Reading an antibody interface on an XRE-family HTH domain, one mutant at a time

The surface covered here is a charged patch on a Betaproteobacterial transcriptional regulator with an XRE-family HTH domain, a fold best known for binding DNA. Helical residues Arg26 to Arg34 and Gln38 to Glu40 flank a short loop, Arg35-Leu36-Ser37, with Glu75 to Asp78 at one edge. Arginines and lysines dominate, glutamates sit among them, and Leu36 offers a small greasy spot.

Target: MPKLRSFEISPLPFEVQASLVALGQRIAAARKERRLSQREFADMMGVGPQTVLFVEQGRPTVQIGHYARAAWLLELRDVPLLKLLSPAYSD

The binder is an antibody Fv, a VH and a VL domain, each numbered sequentially along its own chain. At the start, VH Glu54 pairs with target Arg31 and Lys32, VL Arg55 pairs with target Glu75, and VL CDR3 lines target Arg35.

Starting design: VH: EVKLEESGGGLVQPGRSMKLSCVASGFKIEDYGMNWVRQSPEKGLEWIAQILLENGKIETYYSDSVKGRFTISRDDSKSSVYLQMKNLRSEDMGIYYCTWDRLFKTNWGQGTSVTVSS VL: DVVMTQTPLSLPVSLGDQASISCRSSQSYLGSDDRYFMHWYLQKPGQSPKLLIHRATNRASGVPDRFSGSGSGTDFTLKISRVEAEDLGVYFCSQYTSHTTTFGGGTKLELK

In silico complex, binder last:
């Protein structure tokens, strides 16, 4: 049986990668402004410290839910993802 | 019970060195940013230095008034934070507190007094 | 270097009075959550400072609603609507950045 070639996946567009890095940097800054360690913040998120590191690096392979929870916990109100998740319905 | 106990203060001549210690109990100091803050009648409260673990690496920060003369360090196995003070000046006189912050709240030790006098 | 200026240095009051304390910063700091990182603390005699207000306007848990904070940019105010005996002590403003902290000189709230 011949070995299957690994498939190369195109990298994300530069603008998308830059946006994730910027979000991660903003998350890291907001955490530091609250004097929270990465370990403490991981506990608050219900994840391991490595996941916090990856979120703060803006890694695209991190679940979107981790980014949303991080932004929510740090009260980052103007993050577009949280705006999409806001209850916008008037009843 | 969380407790911070400073020691190592006392009388010191200008230009000499002194090392302060802070022993923490009731928590692991590696999980927090630890600080030194001093209080004097002339300047009030003044943040001096911070040490924390960030991305697996120890990071330190200093106020401009002490940068190059003071060194913050820690020994996690002894639950201790240190402040090495070199080339002491009269403006360094005061009560030195070990502190840690979390979510805008500051926890303080009782302080250790540093007197700089000829 | 940030300089924090509090006024007045001493504020004599009677119980039940309204009190107002000002803090001005030489440089503003707008945090990553778009709030001003100006905090207020009360230090009672023989005690460590306790947080009252964080990010200019947010009361800390357990702080009575007679305390309120306001302001923006470089000019901030702490108000006490009716002073109680437990409110006496020294009030400090403080500005946080990611790595540094600066304190105001303090305002002593004391009985006339």
């Amino acid at each position: 049986m011949p070995k299957l070639r690994s498939f190369e996946i195109s990298p994300l567009p530069f603008e998308v990668q830059a946006s994730l890095v910027a979000l991660g940097q903003r998350i890291a800054a907001a955490r530091k402004e609250r004097r929270l360690s990465q370990r403490e913040f991981a506990d608050m998120m219900g994840v391991g410290p490595q996941t916090v590191l990856f979120v703060e690096q803006g890694r695209p392979t991190v679940q979107i839910g981790h980014y949303a929870r991080a932004a929510w916990l740090l009260e980052l109100r103007d993050v577009p993802l949280l705006k999409l998740l806001s209850p916008a319905y008037s009843d | 019970e969380v407790k911070l106990e400073e020691s190592g203060g006392g009388l010191v001549q200008p230009g000499r060195s002194m090392k302060l210690s802070c022993v923490a109990s009731g928590f692991k100091i590696e999980d927090y940013g630890m600080n030194w803050v001093r209080q004097s009648p002339e300047k009030g409260l003044e943040w001096i230095a911070q040490i924390l673990l960030e991305n697996g690496k120890i990071e330190t920060y200093y106020s401009d008034s002490v940068k190059g003369r003071f060194t913050i360090s820690r020994d996690d196995s002894k639950s201790s934070v240190y402040l090495q003070m070199k080339n002491l000046r009269s403006e360094d006189m005061g009560i030195y507190y070990c502190t840690w912050d979390r979510l805008f709240k500051t926890n303080w030790g009782q302080g250790t007094s540093v007197t700089v006098s000829s | 270097d940030v300089v924090m200026t509090q006024t007045p240095l001493s504020l004599p009051v009677s119980l039940g009075d309204q009190a107002s304390i000002s803090c001005r910063s030489s440089q503003s700091y707008l945090g990553s959550d778009d709030r001003y990182f100006m905090h207020w603390y009360l230090q009672k005699p023989g005690q460590s400072p306790k947080l009252l207000i964080h990010r200019a306007t947010n009361r800390a848990s357990g702080v009575p609603d007679r305390f309120s904070g306001s302001g923006s940019g470089t000019d901030f105010t702490l108000k006490i609507s009716r002073v109680e005996a437990e409110d006496l002590g020294v009030y400090f403003c403080s500005q946080y950045t990611s790595h540094t902290t600066t304190f105001g000189g303090g305002t002593k709230l004391e009985l006339k």

All structures and outcomes below come from a structure prediction model; no assay has measured any of them. Each mutant is compared with the baseline, the best design so far.

1. In VH CDR3, leucine 103 to asparagine; in VL CDR3, threonine 100 to serine. What do two small polar side chains do here? Result: the pair is predicted to boost binding and becomes the baseline. VH Leu103 shares a backbone-to-backbone hydrogen bond with target Arg34 and lies against target Leu36. Asn103 keeps both and adds a side-chain hydrogen bond to Arg34, a plausible source of the gain. VL Ser100 loses its backbone bond to target Arg35, and the two effects cannot be separated.

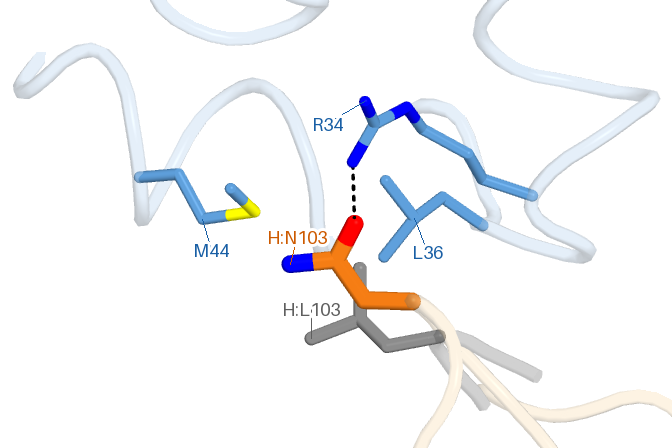
VH leucine 103 to asparagine beside target Arg34, Leu36 and Met44, with the old side chain gray, the new one orange and the target blue. Dashes in these pictures mark polar contacts in a single prediction; the text counts only contacts that most of the models share.

2. Can the tip of VH CDR3 take a larger ring? The substitutions are VH phenylalanine 104 to tryptophan and VL histidine 99 to asparagine. Result: predicted binding is far weaker, and the baseline stays. Phe104 rests on target Arg34, while His99 makes only slight contact with target Arg35. The mutant has no reliably modelled pose, so its new contacts cannot be read. Tryptophan's bulk may be at fault, but the pair leaves that open.

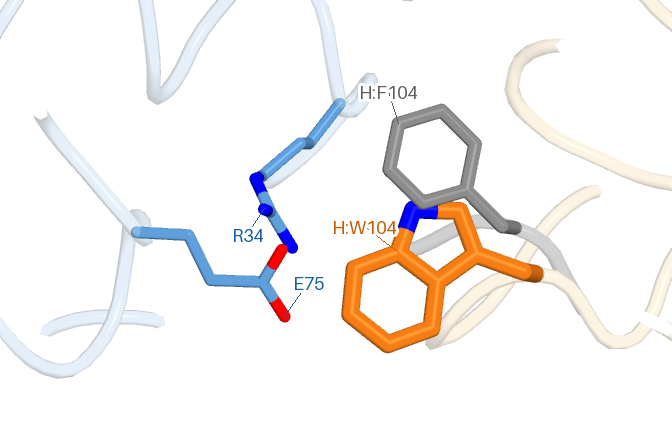
VH phenylalanine 104 to tryptophan, laid onto the earlier design's pose, near target Arg34 and Glu75.

3. What if VL CDR3 turns greasier, with threonine 97 to phenylalanine and serine 98 to leucine? Result: predicted binding is essentially unchanged, so the baseline stays. Both residues keep their backbone hydrogen bonds to target Arg35, and residue 98 still lies against target Lys32. Bonds made by the backbone can survive a change of side chain, which probably explains the tolerance.

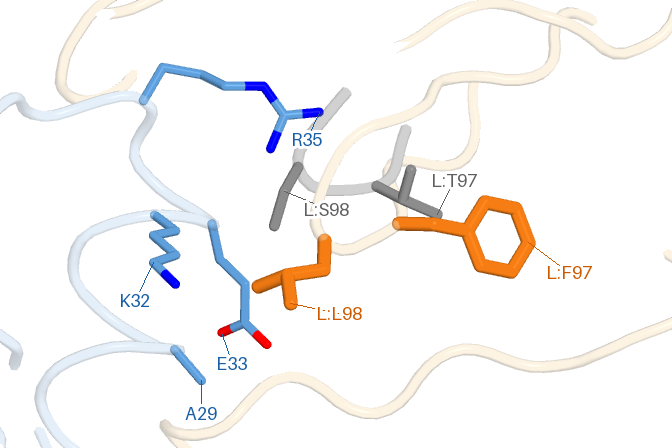
VL threonine 97 to phenylalanine and serine 98 to leucine near target Ala29, Lys32, Glu33 and Arg35.

4. VH glycine 33 to tyrosine in CDR1 comes with VH arginine 102 to proline in CDR3. Does an added ring make up for a removed charge? Result: the model gives a clear predicted gain, and this mutant is the new baseline. Gly33 has no steady target contact; Tyr33 covers target Arg35 and Leu36. Arg102 gives up a salt bridge with target Glu40, leaving Pro102 with marginal contacts. The new aromatic surface probably outweighs that loss, though proline's own effect is unknown.

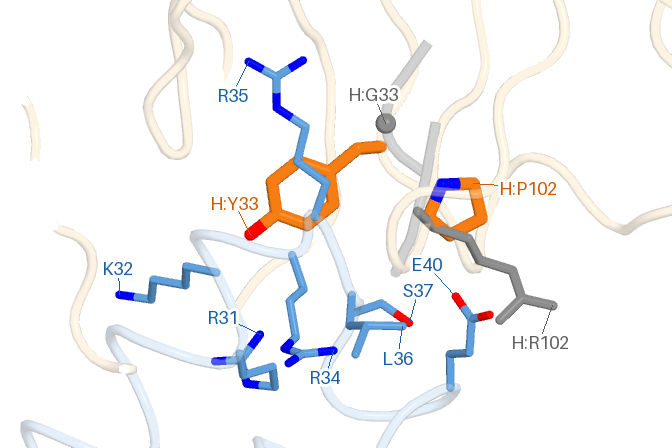
VH glycine 33 to tyrosine and arginine 102 to proline among target Arg31, Lys32, Arg34, Arg35, Leu36, Ser37 and Glu40.

5. How much do two charged side chains matter? VH glutamate 54 in CDR2 goes to threonine, and VL arginine 55 in CDR2 to asparagine. Result: a large predicted loss; the baseline stays. Glu54 bridges target Arg31 and Lys32, and Arg55 bridges target Glu75. In the mutant the binder is placed differently: Thr54 only grazes target Gln50, and Asn55 has no steady contact. Losing opposite-charge pairs fits the result, without showing which one counts more.

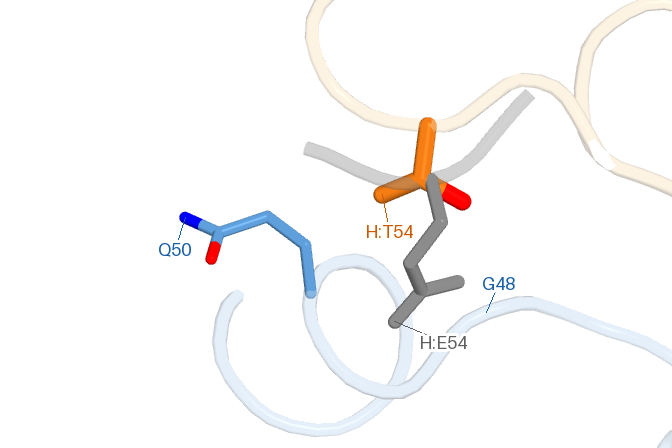
VH glutamate 54 to threonine, with the old binder laid onto the new pose, near target Gly48 and Gln50.

6. Could aromatic rings serve instead? The substitutions are VH glutamate 54 to tyrosine and, in VL CDR1, serine 32 to tryptophan. Result: this mutant is predicted to diminish binding severely, and the baseline holds. Besides Glu54's salt bridges, the baseline has Ser32 tucked against target Ala29 and Ala30, with hydrogen bonds to Arg26 and Glu33. No dependable pose emerges for the mutant. Lost charge at 54 and excess bulk at 32 are both reasonable suspects.

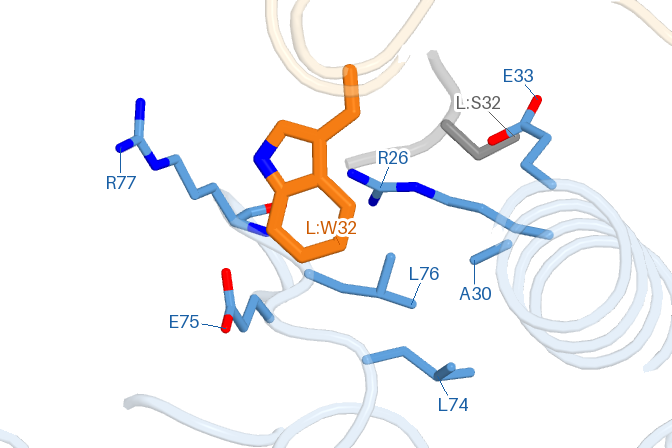
VL serine 32 to tryptophan, laid onto the earlier design's pose, near target Arg26, Ala30, Glu33, Leu74, Glu75, Leu76 and Arg77.

7. Are two tyrosines needed as tyrosines? VH tyrosine 32 in CDR1 goes to leucine, and VL tyrosine 96 in CDR3 to phenylalanine. Result: no real change in predicted binding; the baseline stays. Leu32 still lies against target Glu40 and Phe96 against target Arg35. Nearby, VH Asp31 loses its backbone bond to target Ser37, while Tyr33 gains contact with that serine. The kept packing suggests that neither hydroxyl is essential.

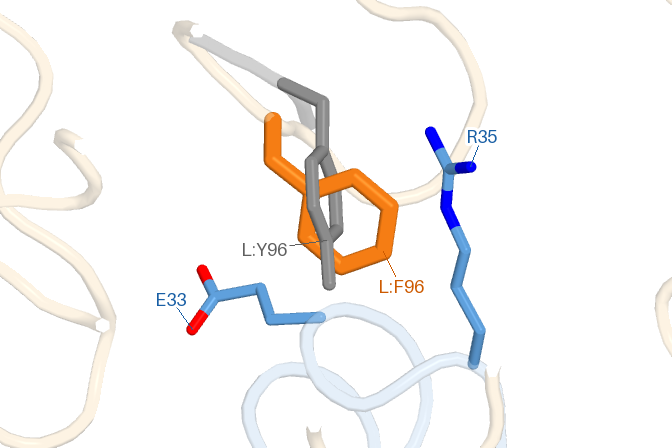
VL tyrosine 96 to phenylalanine beside target Glu33 and Arg35.

8. What happens when VH asparagine 35, at the end of CDR1, goes to lysine, and VL arginine 55 to asparagine? Result: predicted binding is much weaker, and the baseline is kept. Asn35 barely reaches target Arg35, while VL Arg55 has its salt bridge with target Glu75. In the mutant's altered pose, neither new residue holds a steady contact. A lysine facing an arginine and a lost salt bridge are both plausible causes.

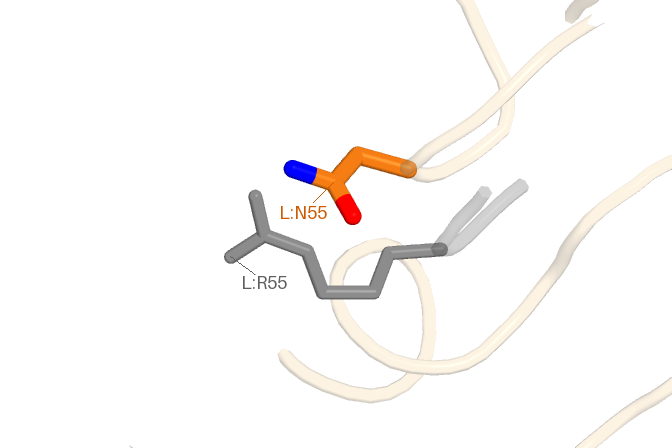
VL arginine 55 to asparagine, with the old binder laid onto the new pose and no target residue close enough to be drawn.

9. VH aspartate 31 to glycine removes a negative charge, and VL serine 98 to lysine adds a positive one. Does this patch accept the exchange? Result: a large predicted loss leaves the baseline in place. Gly31 keeps the backbone bond to target Ser37 but not Asp31's salt bridge with target Arg39. Lys98 loses every steady contact, including those with target Lys32 and Arg35. Both substitutions make the binder more positive against a basic surface, which probably hurts.

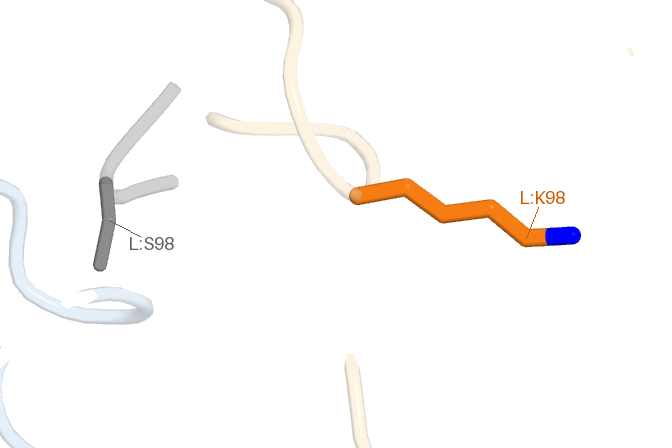
VL serine 98 to lysine, with the old binder laid onto the new pose and no target residue close enough to be drawn.

10. VH tyrosine 32 goes to lysine, alone. Is a positive charge any better placed here? Result: predicted binding is stronger, and this mutant becomes the baseline. Lys32 still lies against target Glu40, and its charge, opposite to the glutamate's, likely helps, though no salt bridge is modelled. Around it, VH Glu30 now packs against target Arg39, while Asp31 trades its salt bridge there for a side-chain hydrogen bond to target Ser37.

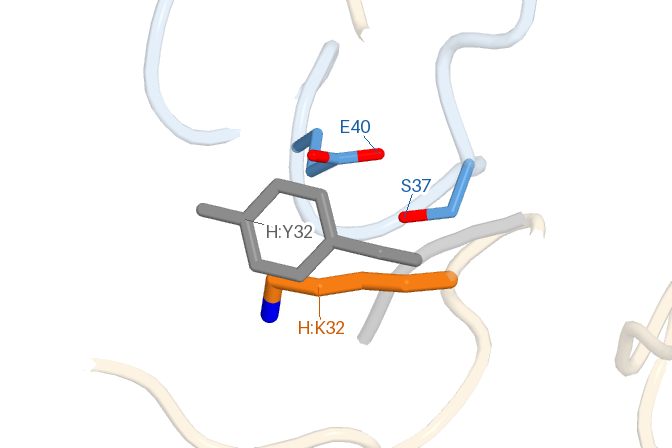
VH tyrosine 32 to lysine near target Ser37 and Glu40.

11. How much rests on VH tyrosine 33? It goes to glycine, with nothing else altered. Result: the predicted loss is large, and the baseline stays. Tyr33 covers target Arg35, Leu36 and Ser37; without it, the model finds no pose it can trust. Glycine has no side chain to fill that space, the likeliest reason.

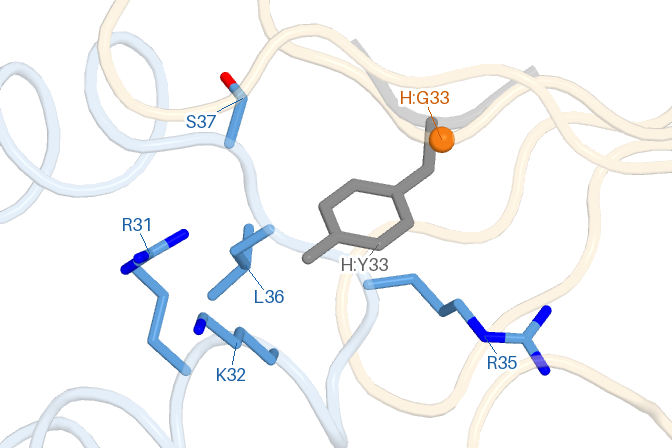
VH tyrosine 33 to glycine, laid onto the earlier design's pose, near target Arg31, Lys32, Arg35, Leu36 and Ser37.

12. In VH CDR2, asparagine 55 to aspartate swaps an amide for a negative charge. Does it matter? Result: predicted binding holds level, so the baseline stays. Asn55 bonds to target Gln38 through both backbone and side chain; Asp55 only brushes Gln38 and Leu53. Those losses would suggest a weaker mutant, so the contacts do not explain this outcome.

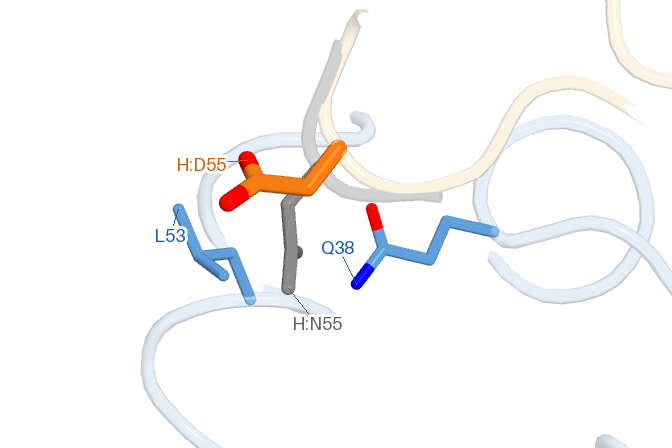
VH asparagine 55 to aspartate near target Gln38 and Leu53.

13. Two conservative-looking substitutions: VH glutamate 30 to aspartate, and VH glutamate 54 to glutamine. Is resemblance enough? Result: the mutant is predicted to diminish binding greatly, and the baseline stands. Glu30 packs against target Arg39, and Glu54 has its salt bridges to target Arg31 and Lys32. The mutant's pose is too uncertain to interpret. Glutamine is similar in size but uncharged, so the lost charge is a fair suspect, as is aspartate's shorter reach.

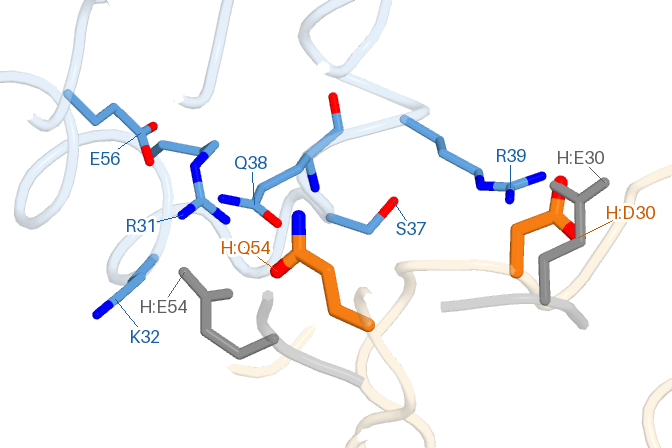
VH glutamate 30 to aspartate and glutamate 54 to glutamine, laid onto the earlier design's pose, near target Arg31, Lys32, Ser37, Gln38, Arg39 and Glu56.

14. VH asparagine 103 goes to threonine, and VL tyrosine 29, in CDR1, to arginine. Can another polar residue and a new charge stand in? Result: predicted binding falls sharply; the baseline is unchanged. Thr103 has none of Asn103's steady contacts with target Arg34 and Leu36. Arg29 only grazes target Glu33, which Tyr29 had bonded and packed against. Opposite charge alone evidently does not secure a contact, but the two losses remain entangled.

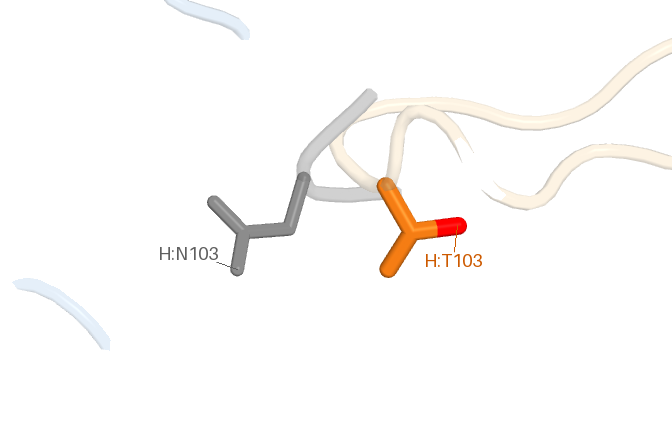
VH asparagine 103 to threonine, with the old binder laid onto the new pose and no target residue close enough to be drawn.

15. What follows from VH asparagine 55 to alanine with VL tyrosine 96 to lysine? Result: a plain predicted loss, and the baseline stays. Ala55 drops both hydrogen bonds to target Gln38. Lys96 still packs against target Arg35, but now sets like charge beside it. That repulsion is a likely contributor, although the pair does not isolate it.

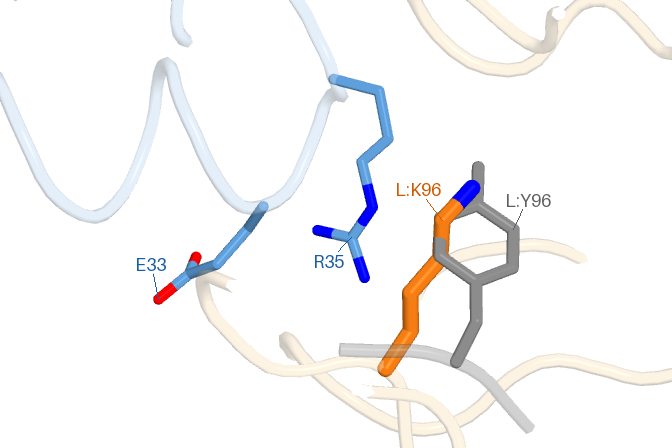
VL tyrosine 96 to lysine near target Glu33 and Arg35.

16. If a ring at VH 33 is useful, is a bigger one more so? Tyrosine 33 goes to tryptophan, with VL tyrosine 96 to isoleucine. Result: predicted binding is far weaker, and the baseline remains. Trp33 touches target Lys32, Arg35 and Leu36 but no longer Ser37; Ile96 still rests on Arg35. Tryptophan's size or the lost ring at 96 may be to blame, but the surviving contacts do not settle it.

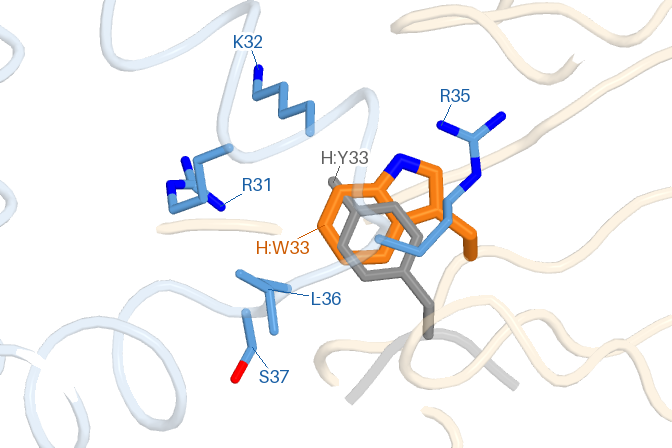
VH tyrosine 33 to tryptophan near target Arg31, Lys32, Arg35, Leu36 and Ser37.

17. VH asparagine 35 goes to aspartate, alone. Does a negative charge near target Arg35 pay off? Result: predicted binding is about even, and the baseline stays. Asp35 makes the same marginal contact as Asn35, with no salt bridge. VL Ser98 loses its side-chain bonds to the backbones of target Lys32 and Glu33, without visible cost. A charge that does not engage probably adds little.

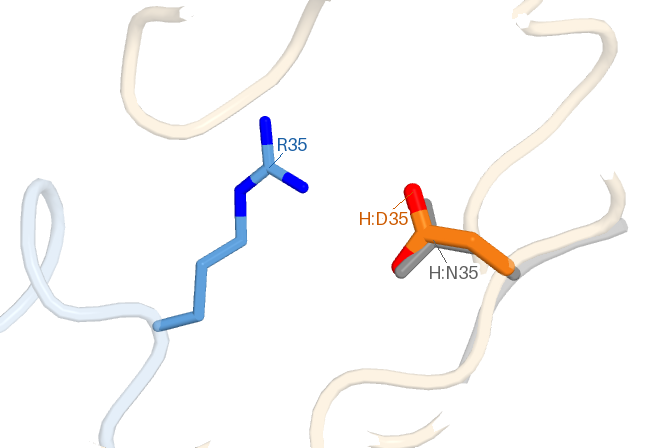
VH asparagine 35 to aspartate near target Arg35.

18. Tryptophan at VH 33 returns, now with VH asparagine 103 to glutamine. Does this partner suit it? Result: the model predicts a large loss, and the baseline stays. Trp33 keeps target Lys32 and Arg35 but not Leu36 or Ser37. Gln103 turns to target Glu40, leaving Arg34 and Leu36. Glutamine's longer side chain may not fit where asparagine does, though the blame is shared.

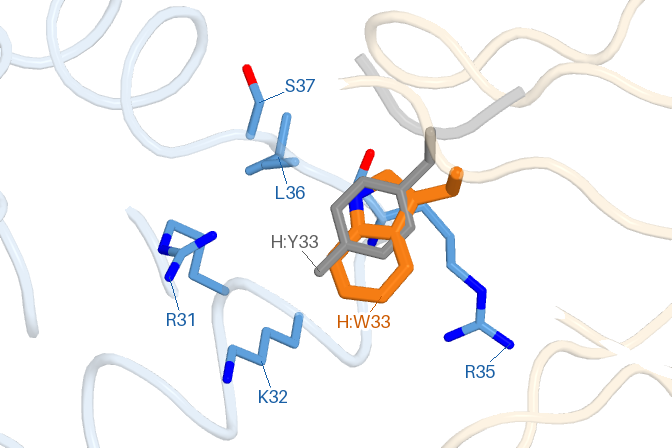
VH tyrosine 33 to tryptophan near target Arg31, Lys32, Arg35, Leu36 and Ser37.

The overall best is therefore the mutant from paragraph 10. It carries VH Lys32, Tyr33, Pro102 and Asn103 with VL Ser100, and its predicted binding is far stronger than the starting design's.

Final design: VH: EVKLEESGGGLVQPGRSMKLSCVASGFKIEDKYMNWVRQSPEKGLEWIAQILLENGKIETYYSDSVKGRFTISRDDSKSSVYLQMKNLRSEDMGIYYCTWDPNFKTNWGQGTSVTVSS VL: DVVMTQTPLSLPVSLGDQASISCRSSQSYLGSDDRYFMHWYLQKPGQSPKLLIHRATNRASGVPDRFSGSGSGTDFTLKISRVEAEDLGVYFCSQYTSHSTTFGGGTKLELK

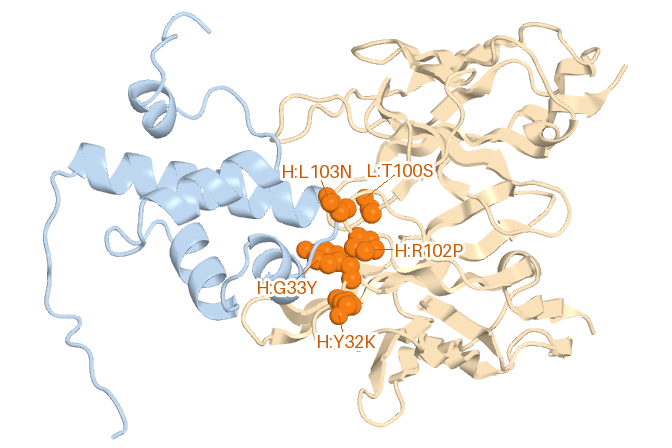
The whole final complex, with the target pale blue, the binder pale orange and the side chains that differ from the start as orange spheres.

What this target wants from a binder

The predictions favor a binder that matches charge on a mostly basic surface and fills the Arg35-Leu36-Ser37 loop. VH 33 has the clearest lesson: tyrosine suits it, glycine alone is very costly, and tryptophan does badly in both pairs tried. VH 32 accepts tyrosine or leucine, but lysine, facing target Glu40, is favored.

VH 54 appears to need glutamate for target Arg31 and Lys32; threonine, tyrosine and glutamine all accompany large predicted losses, though always with a second substitution. VL Arg55, opposite target Glu75, looks worth keeping on similar, equally shared evidence. At VH 103, asparagine is favored over leucine, threonine and glutamine, again only from pairs.

Around target Arg35, VL 96 tolerates phenylalanine, while lysine and isoleucine appear in weaker mutants. VL 98 accepts leucine, but lysine there is suspect. VH 55 and VH 35 each tolerate aspartate. Above all, avoid adding positive charge beside the target's arginines and lysines, removing acids that pair with them, or assuming that a larger ring is a better one.